The target is a bacterial indole-3-glycerol phosphate synthase.

Target sequence: MGFLEEVRSYKESQIDTSPEYLRKLEELIEERKEFYDFEKALTSCGTKIIAEVKKASPSEGNIKEVNPEEQAKLYEKAGAIAISVLTDEKYFKGSLEDLRNVRESVKLPLLRKDFTVHKVQILEAKAYGADIVLLIVRMLSDKELKELLDFSEELGLSPLVEVFTLDEAKRALDAGAKIIGINNRDLETFKVDINKTKELAPKIKDLGAKFVISESGISKREEILELMNYQVDGFLIGTSLMKSENPYRKLKELLGF

Starting nanobody, numbered sequentially along the chain: QVQLVESGGGLVQAGGSLRLSCAASGFTGSIISMHWYRQAPGKEREWVAAIISGLKITHYADSVKGRFTISRDNAKNTVYLQMNSLKPEDTAVYYCNVFDLSTKHGFQRYWGQGTQVTVSA

Computed backbone of the complex, before any changes:
């Protein structure tokens, strides 16, 4: 059983559809007054970085103890166009409260970085302040992908649809995805190869993707400049920022300042 | 203009049945959930049942489980409450409530005017 299959089983066991919980989510959604347009942010000038708050990961173990909202404010000041917040407690030491705290602290689009397998998680994302949700094609059937994508858009969220292969990208686009994330990391071996983005991004654009994001393994400005030559619209960057002694300066360097 | 029109209330003897309807019109966005609430004289409004459109889930308060059934006709944008085995304590004004995304990011909750259900001993 692969990592994603294990994660899927865990996430399914954590789904709460109780009437009390669903009414709480509706209340939080009703109270929410600030919303941020990710697609508009992706059309901005310059290098577009989604900066990630990540305290731990399966590949790195514990990375850094941080206050998520202070880290997010630091990323905002440096020039990130969006913030990615891990909400998985088991594998990443994140939480929905981290997402809420970041929402209250910055004025940028927020990605709920988690393993979405059920519509209730999309309600949670909206309720706790996300503007972007993650859908991983490899975890989902075509039916599930379509349903989760449609529900996300119904709630005014932008789906970031993550793929590892061209076939998965075709599945995503057939389901109506507009924003495709190419994950450069093999989730079984944890090896990273940014050449995967070079191979896939032009082809995914030719198939009609509106935006292409490169994910994982980016740590140098030179890599960003190179990938921009392959029709990449943005970059999701976490580990190199979290491991840096000065994340503010590191992010400025990656943005080309 | 958003409108919720309840109907189907009335007087019924204990053990009887009624079917309430709530016709929703004027919604320009997506209806996320539809609920029934009730309020007995001198008591606070209490939740009775819900249908969550995107989740294909129905829920019921413990006091009505097994006796009441909520359903929806998507073509008519109407929600129903089939109430069986009615008891005097079910006597109340029943309100339809809709949670709606009627603008790009505007979530709103709307209430109907209510329909009286009276269950005689």

Every structure and binding outcome described here is a computational prediction, not a measurement.

In the first round, it would seem from the prediction that L101R, in the binder's CDR3, leaves affinity for the target much higher. The leucine rests against target L155, whereas the arginine hydrogen bonds to the backbone of target E153 and E154. These residues lie at the end of a helix, where exposed carbonyls and nearby acidic side chains plausibly suit a long, positively charged donor. Binder S30 loses its hydrogen bond to target E154, but binder L55 gains contact with target H118, and binder H105 forms backbone-mediated hydrogen bonds with target K126 and G156. The L101R variant becomes the template, the design on which further substitutions are made.

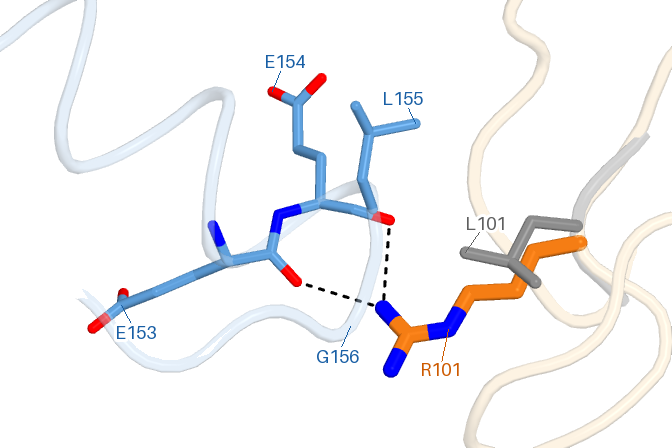
L101R beside target E153, E154, L155 and G156, with the old side chain in gray, the new one in orange and target residues in blue. Each close-up shows one of several predicted models, with close polar atoms joined by dashes; some don't hold up in repeat predictions, and the text doesn't count them.

Relative to the template, K104P in CDR3 makes the predicted interaction neither stronger nor weaker. The lysine forms a salt bridge with target D37, while the proline only grazes target G156. Binder L55 meanwhile picks up contacts with target L123 and F151. Either these offset the loss or the salt bridge is worth little, as is common for ion pairs exposed to water. The template is unchanged.

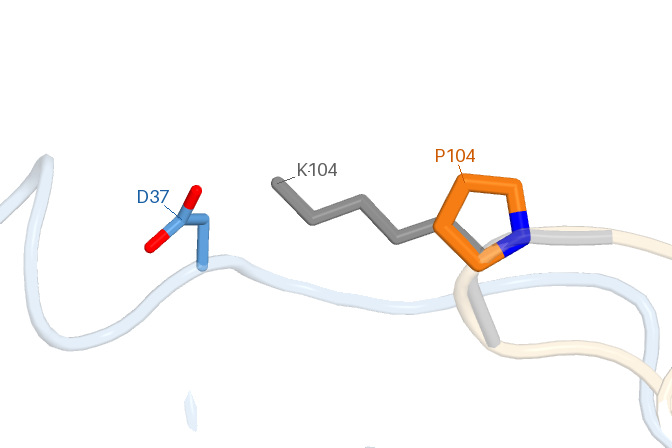
K104P near target D37.

For H59F in CDR2, combined with H105V and F107N in CDR3, the computed verdict is strongly detrimental. In the template, binder H59 hydrogen bonds to the backbone of target T17 and touches P19. Binder H105 lies against target F35 and bonds to K126 and G156, and binder F107 covers target I29, K126 and L155. The substitutions remove polar groups from the histidine sites and put a small amide on a largely nonpolar patch. The variant cannot be placed reliably on the target, so its contacts are unknown and no single change can be blamed. It is set aside.

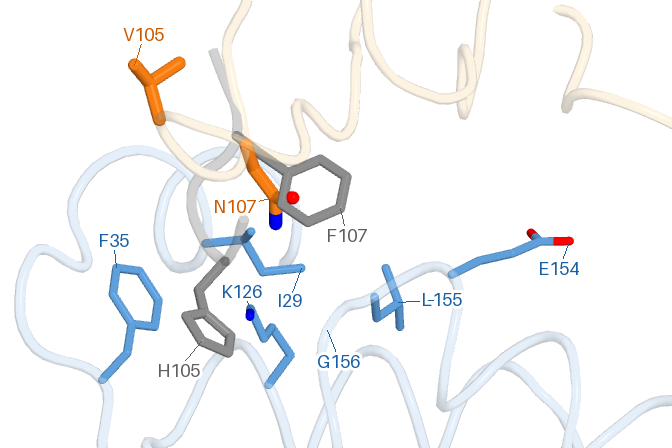
F107N and H105V, laid onto the template's pose, with target I29, F35, K126, L155 and G156.

The variant carrying S30E and H35N in CDR1 and L55I in CDR2 roughly keeps its predicted affinity. Binder residue 30 goes from touching target E154 to a backbone hydrogen bond with it. The shorter N35 no longer makes the histidine's hydrogen bond to target E26. Binder I55 retains target L22 but exchanges H118 and K119 for V120. Elsewhere, binder Q108 settles against target E30, binder R101 releases the target E153 backbone, and binder K104 releases target D37. These positions appear to have some latitude, although gains and losses may be cancelling. The template stays.

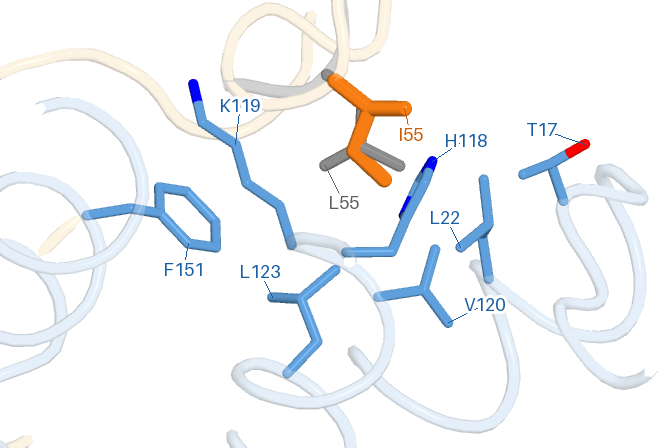
L55I among target L22, H118, K119 and V120.

Introduced together, S33G in CDR1 and F99Y and G106D in CDR3 are a large setback for predicted binding. Binder S33 normally hydrogen bonds to target E26, F99 lies across target E26, I29 and E30, and G106 just brushes target F35. No trustworthy arrangement emerges for the variant. Glycine removes a hydroxyl donor, tyrosine adds a hydroxyl that needs room and a partner, and aspartate brings negative charge toward an acid-rich surface. Any of these could be responsible, and none is carried forward.

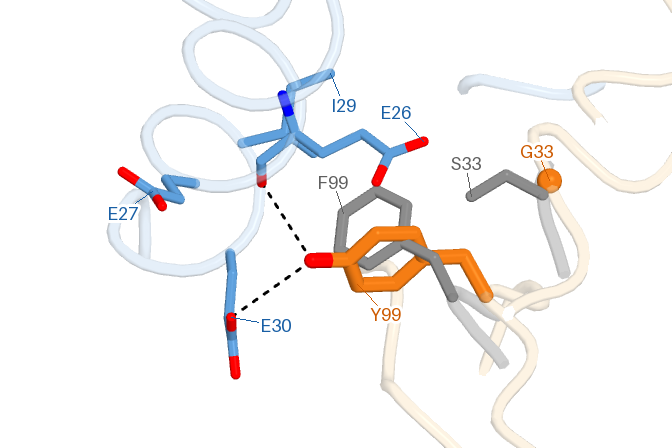
F99Y and S33G with target E26, E27, I29 and E30.

Once G106F is made on its own, the predicted interaction is preserved at about the template's level. Where glycine scarcely reaches target F35, the phenyl ring spreads along the target loop formed by R32, K33, E34 and F35. Binder H105 also closes against target G156, while the salt bridge from binder K104 to target D37 disappears. There is evidently room for a large side chain here, but the broader contact brings no clear gain, and the template is retained.

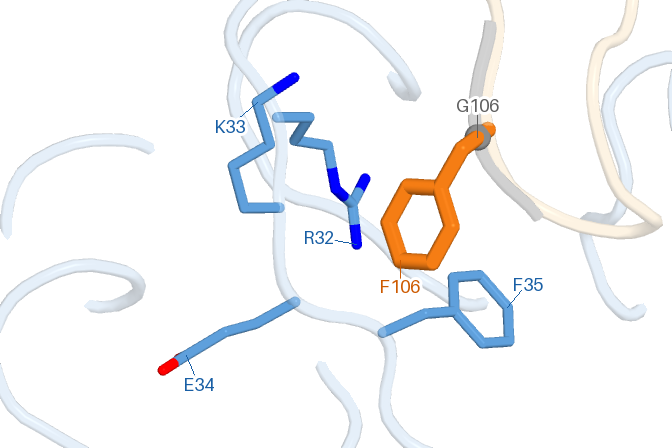
G106F along target R32, K33, E34 and F35.

The next round combines I32T in CDR1 with H59F and G106P, and it would seem that they leave predicted affinity far lower. The variant has no dependable modelled position on the target. Threonine shortens the binder side chain that meets target L155, phenylalanine cannot reproduce the bond from binder H59 to target T17, and proline constrains CDR3 beside target F35. H59F has now appeared in two heavily weakened variants, which casts suspicion on it without isolating it. The variant is discarded.

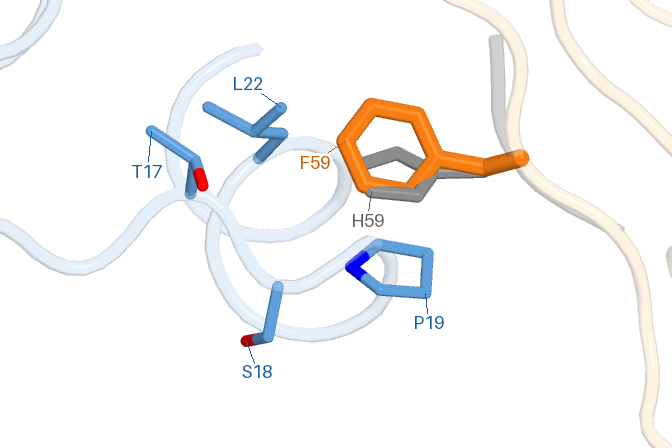
H59F, laid onto the template's pose, with target T17, S18, P19 and L22.

Relative to the template, H59M, F99Q and Q108K together make the predicted interaction much weaker. Again the binding geometry is too uncertain to read. Methionine cannot stand in for the histidine's hydrogen bond to the target T17 backbone, and glutamine replaces the ring that covers target E26, I29 and E30 with a flexible polar chain. Binder Q108 has only a marginal contact with target E30 to lose, so the other two changes are the likelier causes. The template stands.

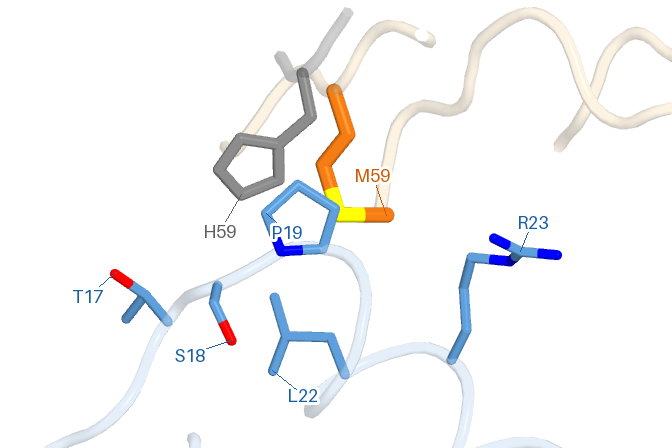
H59M near target T17, S18, P19, L22 and R23.

For H59F alone, the computed verdict is strongly detrimental. This time the contacts can be read: the phenylalanine lies against target T17, P19 and L22, but the hydrogen bond to the T17 backbone is gone. Binder L55 loses target L22 and H118, and binder H105 loses its backbone bond to target K126. New contacts from binder I32 and R101 around target E154 and L155 do not compensate. Histidine and phenylalanine are similar in size, so the likely difference is the polar ring nitrogen, which may hold CDR2 in register. That reading also fits the H59M combination, and H59F could by itself account for the losses in both combinations containing it. The histidine is kept.

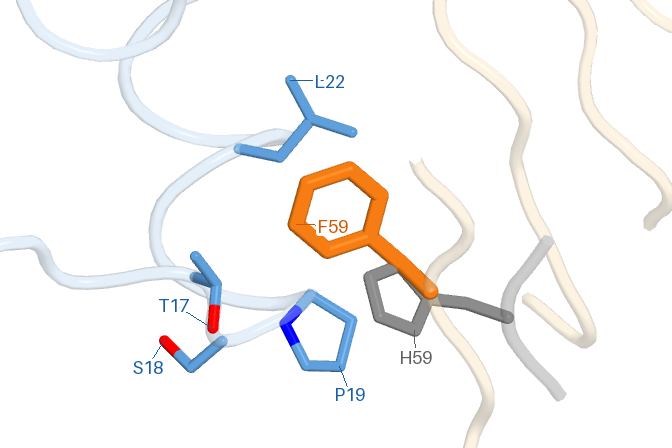
H59F with target T17, S18, P19 and L22.

The G106S variant of the binder keeps its affinity, according to the prediction. Serine makes fuller contact with target F35 than glycine does, and the salt bridge between binder K104 and target D37 again lapses without evident cost. With glycine, serine and phenylalanine all performing alike, position 106 appears undemanding about size. The template does not change.

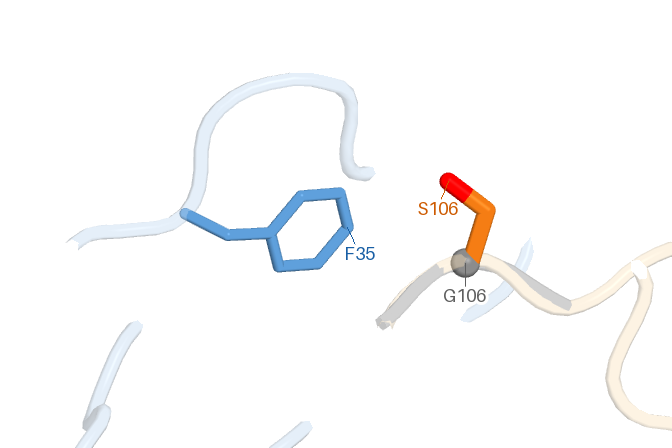
G106S beside target F35.

Introduced together into CDR3, H105R, G106F and R109H are a clear improvement for predicted binding. Binder R105 keeps the contact with target F35 and the backbone bond to K126, gives up the bond to G156, and forms a salt bridge with D37. Binder F106 again lines the target loop from R32 to F35. At position 109, the arginine's salt bridge to target E26 gives way to a histidine that lies against both E26 and E30 and hydrogen bonds to each, while the backbone bond to E30 persists.

Smaller shifts accompany these changes. Binder I32 moves from target L155 to E154, binder Q108 replaces F99 against target E30, and binder R101 releases the target E153 backbone. Since G106F alone is neutral, the gain probably requires H105R, R109H or cooperation among the changes, but the round cannot separate them. All three are carried forward in the new template.

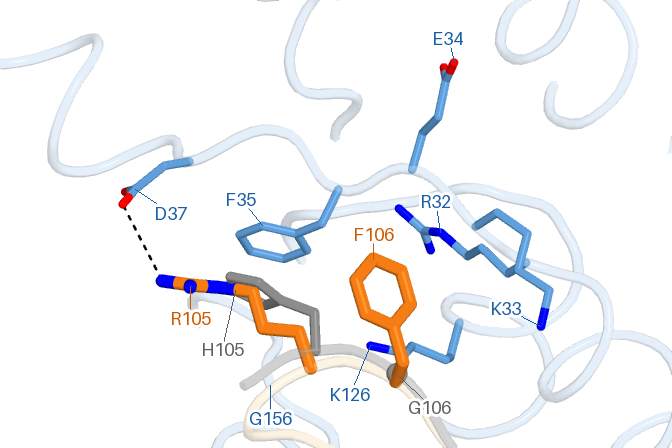
H105R and G106F with target R32, K33, E34, F35, D37 and K126.

Once K104P is made in this new setting, the predicted interaction is essentially preserved. Lysine and proline alike merely skim target G156, and the only other change is that binder I52 loses contact with target L22. Target D37 is now paired with binder R105, so the lysine seems to have little to do. It remains in the template.

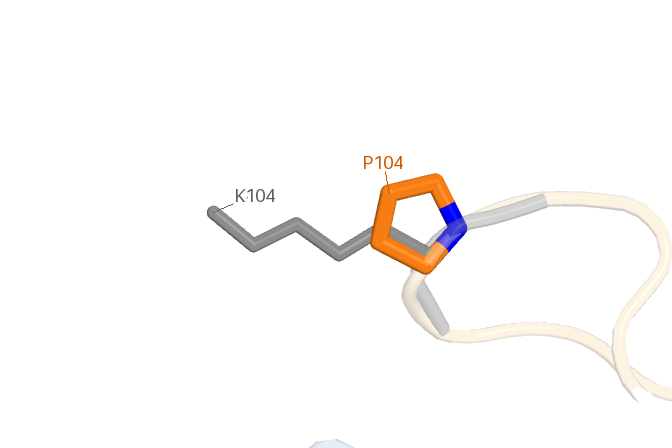
K104P, with no target residue close enough to be drawn.

It would seem from the prediction that F107A leaves affinity plainly lower. The phenylalanine spans target I29, K126 and L155, whereas alanine makes only glancing contact with I29 and E30. Binder I32 shifts from target E154 back to L155, and binder F106 loses target E34. The ring probably serves to bury a nonpolar patch formed by the target's isoleucine, leucine and the hydrocarbon stem of its lysine, which a methyl group cannot cover. This also fits the loss in the earlier combination containing F107N, though that variant carries H59F as well. F107 stays.

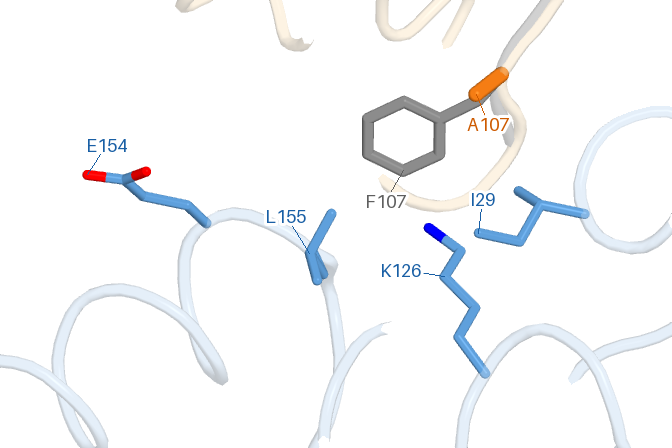
F107A with target I29, K126, E154 and L155.

Relative to the template, Q108K makes the modelled interaction neither stronger nor weaker. Both side chains rest against target E30, and the lysine forms no salt bridge with it. Placing a positive charge near an acid is apparently not enough without a suitable pairing geometry. The substitution is not adopted.

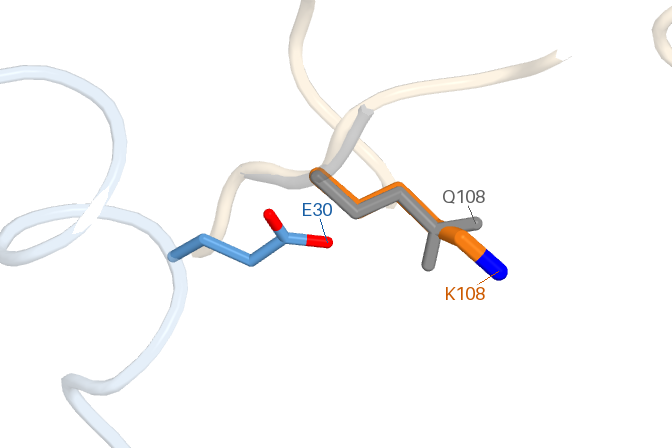
Q108K beside target E30.

For K56D in CDR2, combined with F107A and Q108K, the computed verdict is plainly detrimental. Neither lysine nor aspartate at binder position 56 makes lasting contact with the target, and K108 simply rests on target E30. Binder A107 again fails to cover target I29, K126 and L155, with the same shifts in binder I32 and F106 as before. Added contacts from binder R101 to target E154 and L155 do not rescue it. Given the single substitutions already seen, F107A is the probable cause. The template is kept.

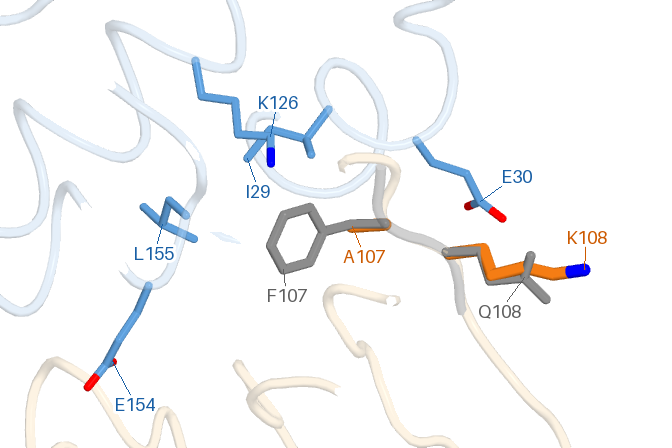
F107A and Q108K with target I29, E30, K126, E154 and L155.

The I57L variant, altered in CDR2, keeps its predicted affinity. Both isomers lie against target T17 and no other contact changes, suggesting that this site accepts either branching pattern. The template is again retained.

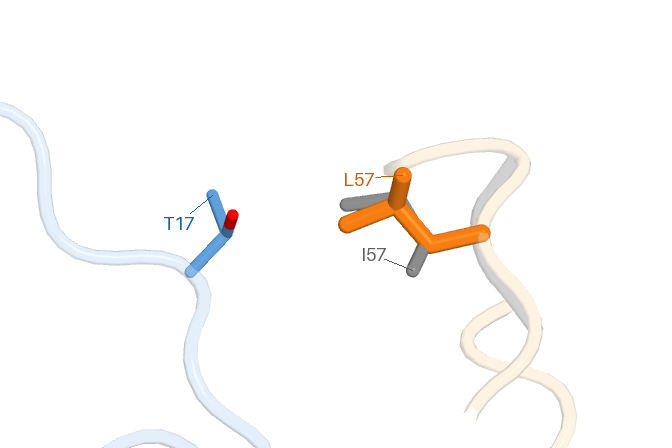
I57L beside target T17.

The best design overall carries L101R, H105R, G106F and R109H. It is predicted to bind far better than the starting nanobody, and its interface is modelled with confidence.

Final sequence: QVQLVESGGGLVQAGGSLRLSCAASGFTGSIISMHWYRQAPGKEREWVAAIISGLKITHYADSVKGRFTISRDNAKNTVYLQMNSLKPEDTAVYYCNVFDRSTKRFFQHYWGQGTQVTVSA

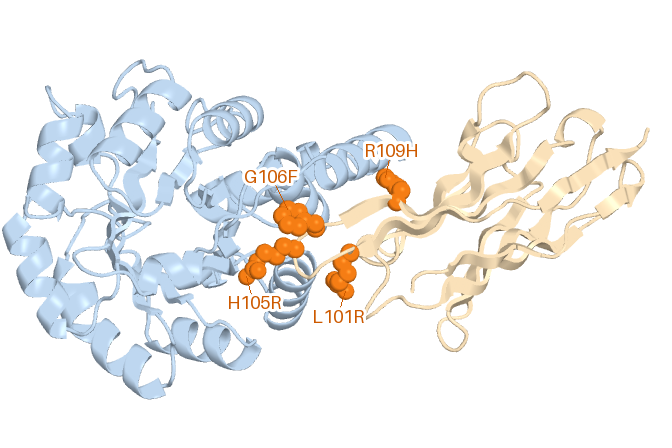
The final complex, with the target in pale blue, the binder in pale orange and the side chains that differ from the start as orange spheres.

Against this target, the predictions favor a binder that satisfies exposed backbone groups and covers a nonpolar patch between helices. Three binder positions have the most direct support. Position 59 favors histidine, hydrogen bonded to the backbone of target T17. Position 101 favors arginine over leucine, reaching the helix end at target E154. Position 107 favors a large hydrophobic side chain such as phenylalanine, lying over target I29, K126 and L155.

Around these, the best model presents hydrogen-bonding side chains to the acidic target helix, with binder S33, H35 and H109 meeting E26 and H109 also meeting E30. Binder F99 covers target E26 and I29, and hydrophobic binder residues W47, I52 and L55 line target P19, L22 and R23. Binder R105, paired with target D37, is favored as part of a set with F106 and H109.

Binder positions 57, 104 and 108 tolerate the replacements tried, and 106 accepts serine or phenylalanine without gaining from either alone. The predictions argue against a nonpolar residue at 59 or a small one at 107, and advise caution at 33 and 99, which are changed only in combinations that fare badly. Extra contact area or a nearby opposite charge does not by itself raise predicted affinity.